# Editing a minibinder against a bacterial TetR family regulator

The target, a TetR family transcriptional regulator: MRTSNKTKILDAAVRVINRDGVRAVTFESVSSESGLTRGGLLYHFPSREALLRGIDEHLVQAWEASMQQLLDVPAGQASAVERHAAYMRVSAHSATRAELIFMLESVQPDSDVAPWSEAMARWAPPPPRSGEADPAVWDNFIARLAADGLWVYEGMYNGRIDEDVRAGIAQRLMAMLRAQAE

The starting binder, 70 residues long: MTALERKRAIMVLELTLMLTRLEEMVLELMKMEEDGKSSKKEIKKLEKEIKQLKKDIQKHFKETQKVFAQ

This is the structural model for those sequences.
């Protein structure tokens, strides 16, 4: 089974980001990294903006696939608690610093964040609405804020948080999760 | 906890909440556009607010990076 050239381009771009940061993403650097010609890149991504949007969608899909792999059924058939637990586990173990920084930097006035927002809505505990009476909704959102904060903190932190500390935090966040009325 | 550690924690929490709010506003916009119950004026108002929040997030992100670089 061959990986498509589009996928090869996007995988190469992620490697450039992980190694050299988002600013290093150019048609030249990705062409060199992927082994494809500039013409081949332009066929799939006619501008740098299109390439950056493709990378963003690629990362969202990979992130969602990581959570889906933790479930025995499609996300729409899983319980809310199962989806929320997958969110906590993936947030603790799978995201890289460069991917976190890319996602933060991609929030621009003209960016399309709908794919990210839709994926978050499927997996992450939602914020309570005004008047929310279910303590589980509150507790699950507080766990999400902590998970998201850890994610953001690691994107900023010059020294890495030890992996055993990250795992311990994730374990405690998963233990906070409660079944919600769905 | 040092003053710097407290500042870092506050900046991270604020950025996290801004990102959550952006998610909610984008999902609201998509729903308004899909179900057709909202006026063009209401949709454009939310679009403008989303653009402003994105700018605020970028400003806050850069300030957070500076605080962590200290």
């Amino acid at each position: 089974m061959r990986t498509s050239n589009k996928t090869k381009i996007l995988d190469a771009a992620v490697r450039v980001i992980n190694r050299d940061g988002v600013r290093a993403v150019t048609f030249e650097s990705v062409s060199s990294e992927s082994g494809l010609t500039r013409g081949g890149l332009l066929y799939h991504f006619p501008s740098r903006e299109a390439l950056l949007r493709g990378i963003d969608e690629h990362l969202v899909q990979a992130w969602e696939a990581s959570m889906q792999q933790l479930l025995d059924v499609p996300a729409g058939q899983a319980s809310a608690v199962e989806r929320h637990a997958a969110y906590m586990r993936v947030s603790a173990h799978s995201a890289t610093r460069a991917e976190l920084i890319f996602m933060l930097e991609s929030v621009q006035p003209d960016s399309d964040v709908a794919p990210w927002s839709e994926a978050m809505a499927r997996w992450a505990p939602p914020p309570p609405r005004s008047g929310e009476a279910d303590p589980a909704v509150w507790d699950n959102f507080i766990a999400r804020l902590a998970a998201d904060g850890l994610w953001v903190y690691e994107g900023m932190y010059n020294g890495r948080i030890d992996e055993d500390v990250r795992a311990g935090i994730a374990q405690r966040l998963m233990a906070m999760l409660r079944a919600q009325a769905e | 906890m040092t003053a710097l550690e407290r500042k870092r924690a506050i900046m991270v929490l604020e950025l996290t909440l801004m990102l959550t709010r952006l998610e909610e506003m984008v999902l609201e916009l998509m729903k308004m556009e899909e179900d057709g119950k909202s006026s063009k004026k209401e949709i454009k108002k939310l679009e403008k607010e989303i653009k402003q929040l994105k700018k605020d997030i970028q400003k806050h992100f850069k300030e957070t990076q500076k605080v962590f670089a200290q």

The site spans target helices and loops from Ile101 to Tyr157. Binder helix 1 lies along a largely nonpolar surface that includes the target's Phe141, Gly149, Val152 and Tyr153, and crosses a polar patch at Ser117 and Arg144. Binder helix 2 runs from the target's Val107–Ser111 loop to Met156 and Tyr157.

All structures and outcomes here are computed, and none has been confirmed by experiment. Each design makes one edit to the running best, which at first is the starting binder.

## 1. p.Lys51Gln

Binder Lys51, in helix 2, rests on target Pro109 and forms a salt bridge with Asp110. What outcome would you predict for complex formation with p.Lys51Gln?

Result: Complex formation is predicted to be essentially unaffected, and the edit is not kept. Gln51 still touches Pro109, but the salt bridge goes, as do binder Gln58's contacts with target Gln108. These interactions probably contribute little.

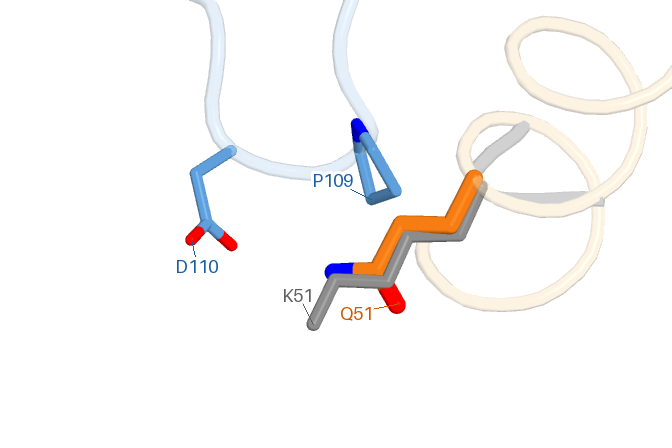
Close-up of p.Lys51Gln, with the old side chain in gray, the new one in orange, and target Pro109 and Asp110 in blue. Dashes in these pictures mark polar contacts in a single prediction; the text goes by what most predictions agree on, which may be fewer bonds.

## 2. p.Ile57Val

Binder Ile57, in helix 2, lies against target Val107. Would p.Ile57Val tighten or loosen the grip on the target?

Result: Neither, by the prediction, so Ile57 stays. Valine still reaches Val107, suggesting that isoleucine's extra carbon is dispensable.

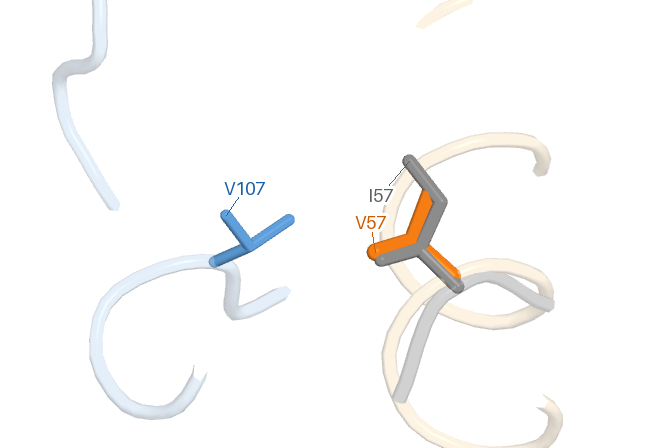
The edit p.Ile57Val beside target Val107.

## 3. p.Lys54Ile

Binder Lys54, in helix 2, runs along target Val107, Gln108 and Pro109 and hydrogen-bonds to the Ser111 backbone. Would you expect p.Lys54Ile to loosen the binder's hold?

Result: Yes, the predicted hold loosens, and Lys54 stays. Isoleucine keeps the loop packing but cannot make the hydrogen bond. Binder Ile57 and Gln58 lose their packing against target Val107, and binder Leu22 leaves target Val113, although binder Arg8 gains a hydrogen bond to target Tyr157. Lysine's amine may help seat the loop.

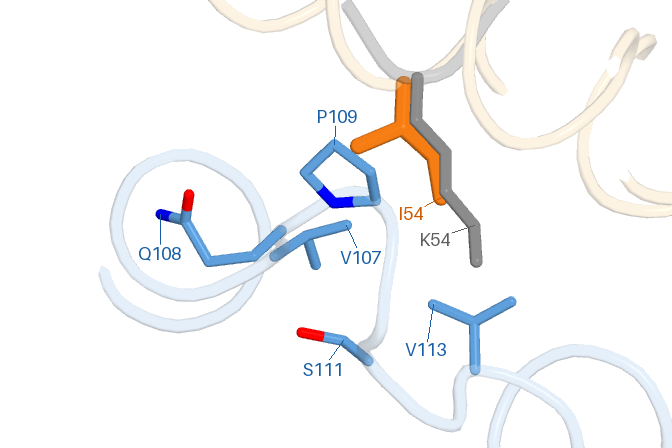
The edit p.Lys54Ile with target Val107, Gln108, Pro109, Ser111 and Val113.

## 4. p.Leu15Met

Binder Leu15, in helix 1, only grazes target Val152 and Met156. How would p.Leu15Met affect complex formation?

Result: It is predicted to leave complex formation about the same, and it is not carried forward. Met15 settles against target Leu104 and Val152, and binder Thr20 picks up target Pro127. The cost of ordering a flexible methionine may offset the added packing.

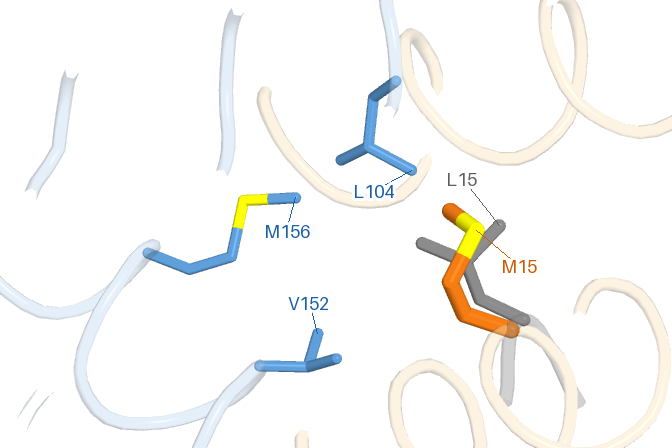
The edit p.Leu15Met among target Leu104, Val152 and Met156.

## 5. p.Glu24Phe

Binder Glu24, in helix 1, touches target Pro127. Would p.Glu24Phe tighten or loosen the grip?

Result: The modelled grip loosens greatly, so Glu24 stays. Phe24 also touches Pro127. Binder Thr16 gains target Gly149, while binder Met30 loses target Ala114 and binder Gln58 loses its hydrogen bond to target Gln108. These modest shifts do not explain so large a drop; the ring's bulk or the lost charge may matter.

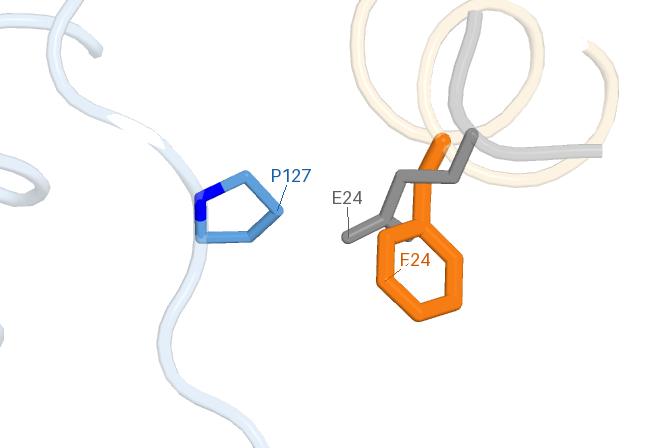
The edit p.Glu24Phe next to target Pro127.

## 6. p.Val12Glu

Binder Val12, in helix 1, nestles against target Gly149, Val152 and Tyr153. Would you expect p.Val12Glu to loosen the hold?

Result: Yes, it is predicted to loosen sharply, and the edit is dropped. The binder can no longer be placed reliably, so its new contacts are unknown. A likely cause is the cost of burying a longer, charged side chain in a nonpolar hollow.

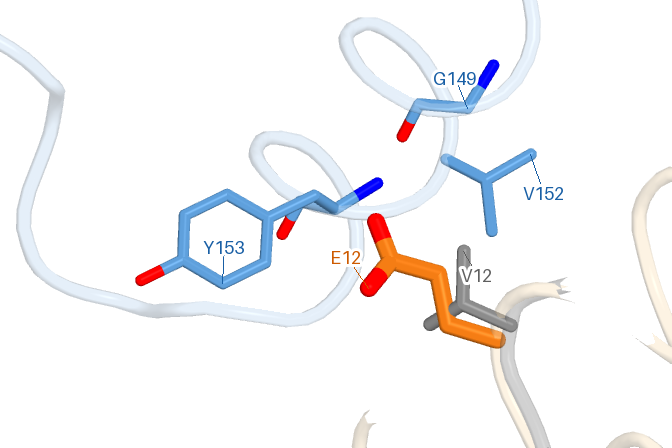
The edit p.Val12Glu with target Gly149, Val152 and Tyr153.

## 7. p.Ile57Leu

In the running best, binder Ile57 still meets target Val107. What do you predict p.Ile57Leu does to complex formation?

Result: Little change is predicted, and the running best stands. Leu57 leaves Val107 and just brushes target Leu104, while binder Gln58 loses its contacts with target Gln108. The packing at position 57 seems to carry little weight.

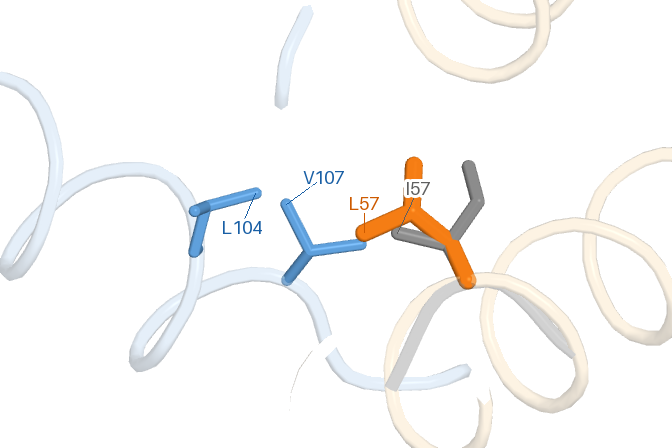
The edit p.Ile57Leu near target Leu104 and Val107.

## 8. p.Thr64Arg

Binder Thr64, in helix 2, sits against target Met156. Would p.Thr64Arg tighten or loosen the grip?

Result: It loosens the computed grip by a wide margin, so Thr64 stays. Arg64 still touches Met156, and the contacts do not account for the loss. A long, charged side chain may be hard to accommodate beside this nonpolar residue.

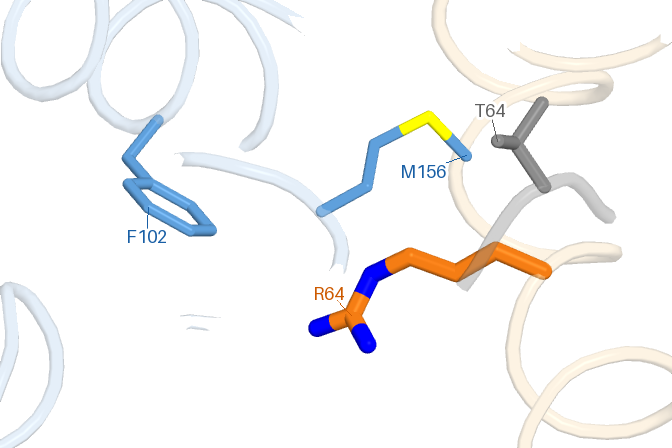
The edit p.Thr64Arg with target Phe102 and Met156.

## 9. p.Lys55Arg

Binder Lys55, in helix 2, leans on target Pro109. Would you expect p.Lys55Arg to loosen the hold?

Result: No, the predicted hold is about the same, and the edit is not kept. Arginine preserves both the Pro109 contact and the positive charge, which probably makes the two interchangeable here.

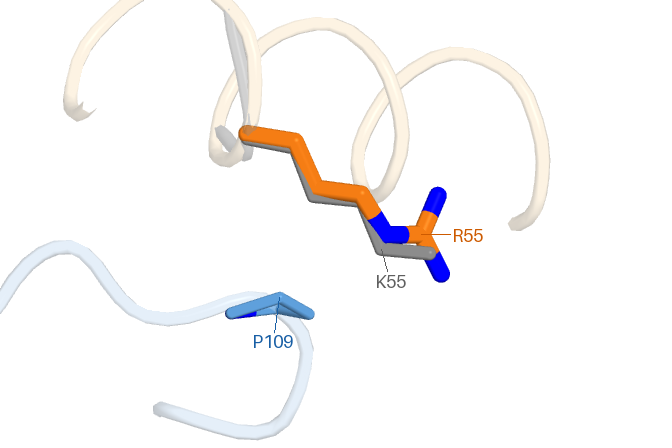
The edit p.Lys55Arg beside target Pro109.

## 10. p.Thr20Ile

Binder Thr20, in helix 1, contacts target Phe141. What outcome would you predict for complex formation with p.Thr20Ile?

Result: Complex formation is predicted to be favoured, and this design becomes the running best. Ile20 keeps Phe141 and also reaches target Pro127 and Arg144. Isoleucine branches like threonine but has an ethyl group in place of the hydroxyl, which likely suits the nearby rings and the hydrocarbon stem of arginine.

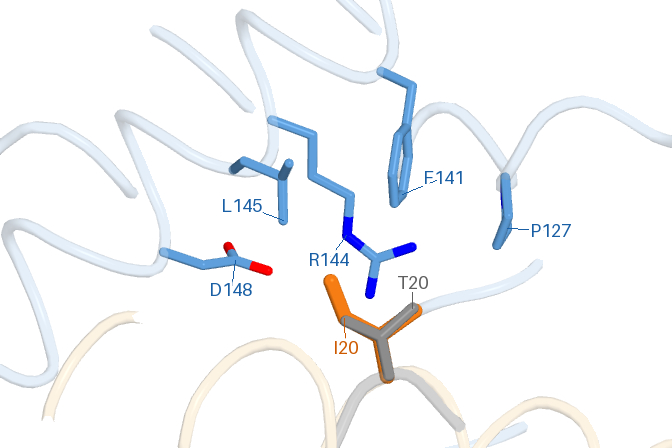
The edit p.Thr20Ile among target Pro127, Phe141, Arg144, Leu145 and Asp148.

## 11. p.Thr16Val

With Ile20 in place, binder Thr16, a turn away in helix 1, touches target Leu145 and Asp148. Would p.Thr16Val tighten or loosen the grip?

Result: Likely neither, as modelled, so Thr16 stays. Val16 keeps Asp148 and trades Leu145 for target Val152. The two side chains are similar in shape, and the hydroxyl appears to offer no net advantage.

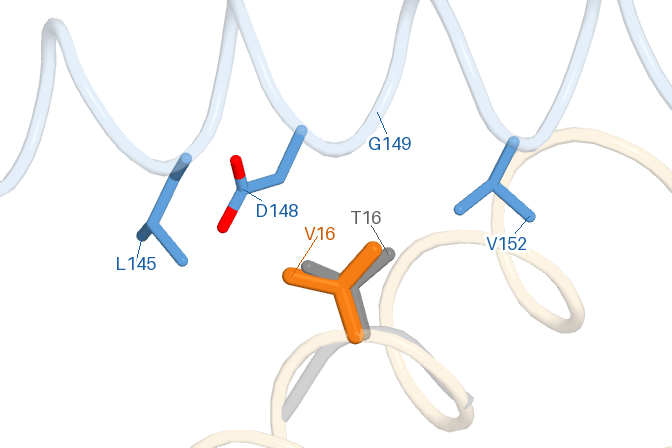
The edit p.Thr16Val with target Leu145, Asp148, Gly149 and Val152.

## 12. p.Val12Met

Binder Val12 still occupies the hollow formed by target Gly149, Val152 and Tyr153. Would you expect p.Val12Met to loosen the hold?

Result: Yes, the predicted hold is far looser, and Val12 stays. Met12 touches Val152 and Tyr153 but loses Gly149. In helix 2, binder Ile57, Gln58 and Phe68 lose packing against target Val107, Gln108 and Tyr153, respectively. Being nonpolar is apparently not enough, and the longer side chain may unseat the binder.

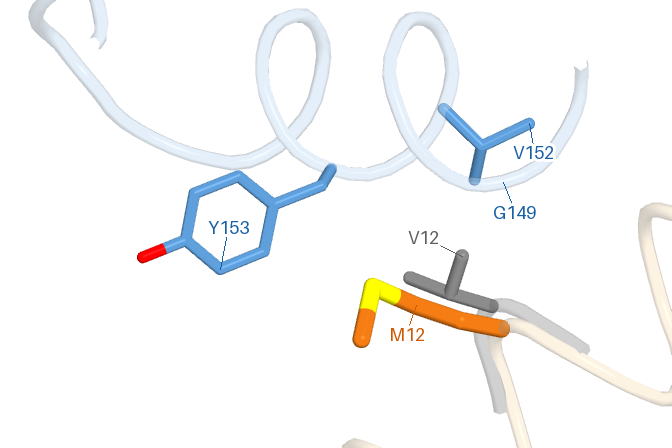
The edit p.Val12Met with target Gly149, Val152 and Tyr153.

## 13. p.Val12Asn

Binder Val12 meets target Gly149, Val152 and Tyr153 through packing alone. How would p.Val12Asn affect complex formation?

Result: Complex formation is predicted to be disfavoured, though less severely than with glutamate or methionine, and the edit is dropped. Asn12 touches Val152 and Tyr153 and hydrogen-bonds to the backbone of Gly149 and Tyr153. Those bonds probably fail to repay the cost of stripping water from the amide. Together, the variants suggest a need for a side chain both small and nonpolar.

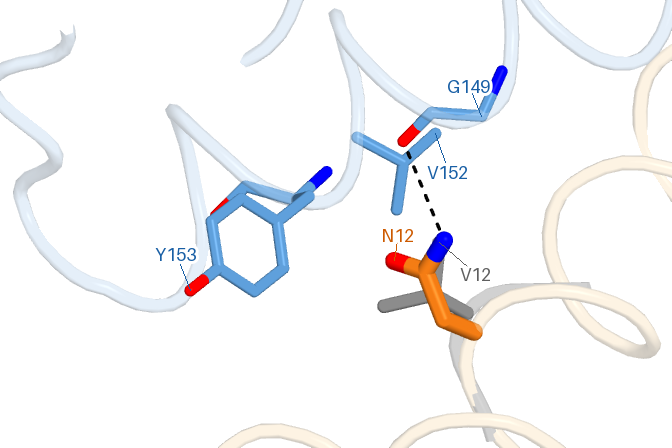
The edit p.Val12Asn with target Gly149, Val152 and Tyr153.

## 14. p.Glu23Leu

Binder Glu23, in helix 1, lies against target Ser117 and Met120 and forms a salt bridge with Arg144. Would p.Glu23Leu tighten or loosen the grip?

Result: It is predicted to loosen it drastically, and the edit is not kept. No trustworthy arrangement of the complex emerges. Leucine cannot pair with Arg144, so the lost negative charge is the likely cause.

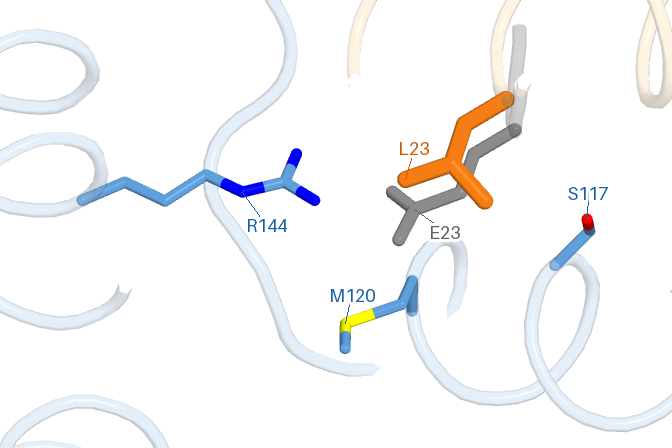
The p.Glu23Leu variant laid onto the earlier design's pose, with target Ser117, Met120 and Arg144.

## 15. p.Leu19Glu

Binder Leu19, in helix 1, presses against target Leu104. Would you expect p.Leu19Glu to loosen the hold?

Result: Yes, the computed hold is much weaker, so Leu19 stays. Glu19 gives up Leu104 and forms a salt bridge with the target's Arg38, outside the original site. Binder Leu22, Glu23 and Ile57 lose target Val113, Ser117 and Val107, respectively. A charge at this nonpolar contact seems to push the binder into a poorer position.

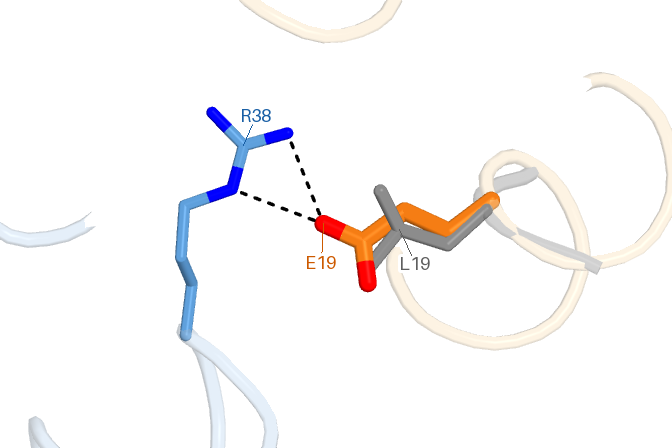
The edit p.Leu19Glu with target Arg38, the old binder laid onto the new pose.

## 16. p.Glu23Asp

Binder Glu23 still pairs with target Arg144 and touches Ser117 and Met120. What do you predict p.Glu23Asp does to complex formation?

Result: Complex formation is predicted to be favoured, and the edit joins Ile20 in the running best. Asp23 retains the salt bridge and packing and adds a hydrogen bond to Ser117, although binder Ile20 loses target Pro127. The shorter side chain probably places its carboxylate where it can serve both polar partners.

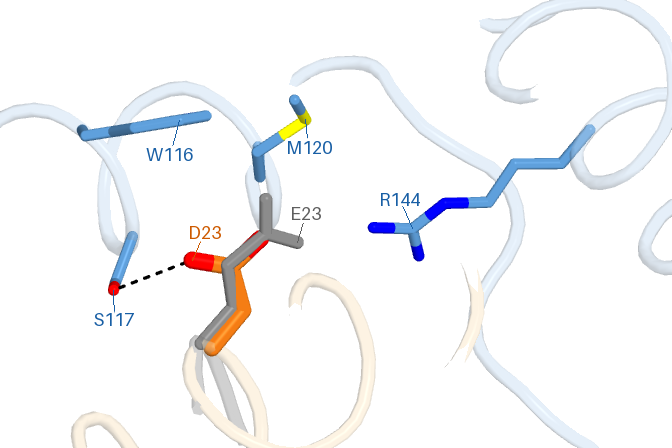
The edit p.Glu23Asp among target Trp116, Ser117, Met120 and Arg144.

## 17. p.Phe68Thr

Binder Phe68, in helix 2, fits against target Tyr153, Met156 and Tyr157. Would p.Phe68Thr tighten or loosen the grip?

Result: The predicted grip becomes far looser, so Phe68 stays. Thr68 reaches only Tyr157. New contacts from binder Arg8 to target Tyr157 and from binder Leu15 to target Leu104 do not compensate. Threonine is probably too small and polar to cover this patch.

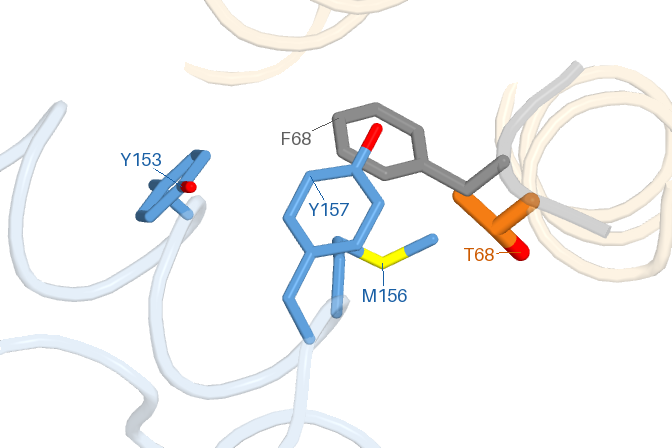
The edit p.Phe68Thr with target Tyr153, Met156 and Tyr157.

## The overall best design

Design 16, carrying p.Thr20Ile and p.Glu23Asp, is the overall best. It is predicted to bind far better than the starting binder, and its interface is modelled with confidence.

Its sequence: MTALERKRAIMVLELTLMLIRLDEMVLELMKMEEDGKSSKKEIKKLEKEIKQLKKDIQKHFKETQKVFAQ

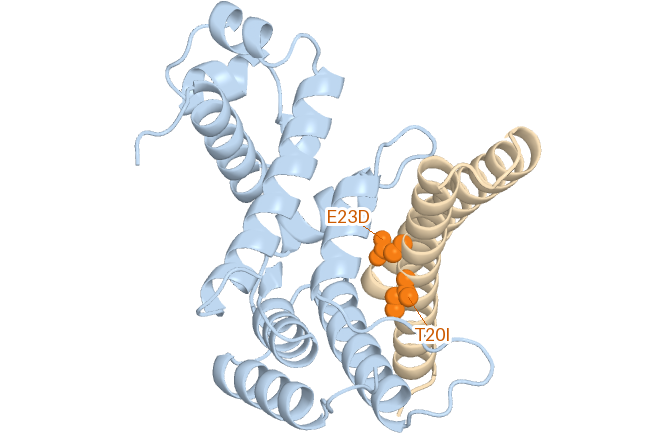
The whole final complex, with the target pale blue, the binder pale orange, and binder Ile20 and Asp23 as orange spheres.

## What this target wants from a binder

On binder helix 1, the predictions favour a small nonpolar residue at position 12 against target Gly149, leucine at 19 against target Leu104, and isoleucine over threonine at 20 beside target Phe141. At 23 they favour an acid, preferably aspartate, to engage target Arg144 and Ser117.

On helix 2, they favour lysine at 54, reaching the target's Ser111 backbone, and a large nonpolar side chain such as phenylalanine at 68, spanning target Tyr153, Met156 and Tyr157. Binder positions 15, 16, 51, 55 and 57 tolerate the modest edits tried, without predicted gain.

The predictions argue against long or polar side chains at binder position 12, an acid at 19, losing the acid at 23, isoleucine at 54 and a small polar residue at 68. They also disfavour phenylalanine at 24 and arginine at 64, for reasons the contacts leave unclear.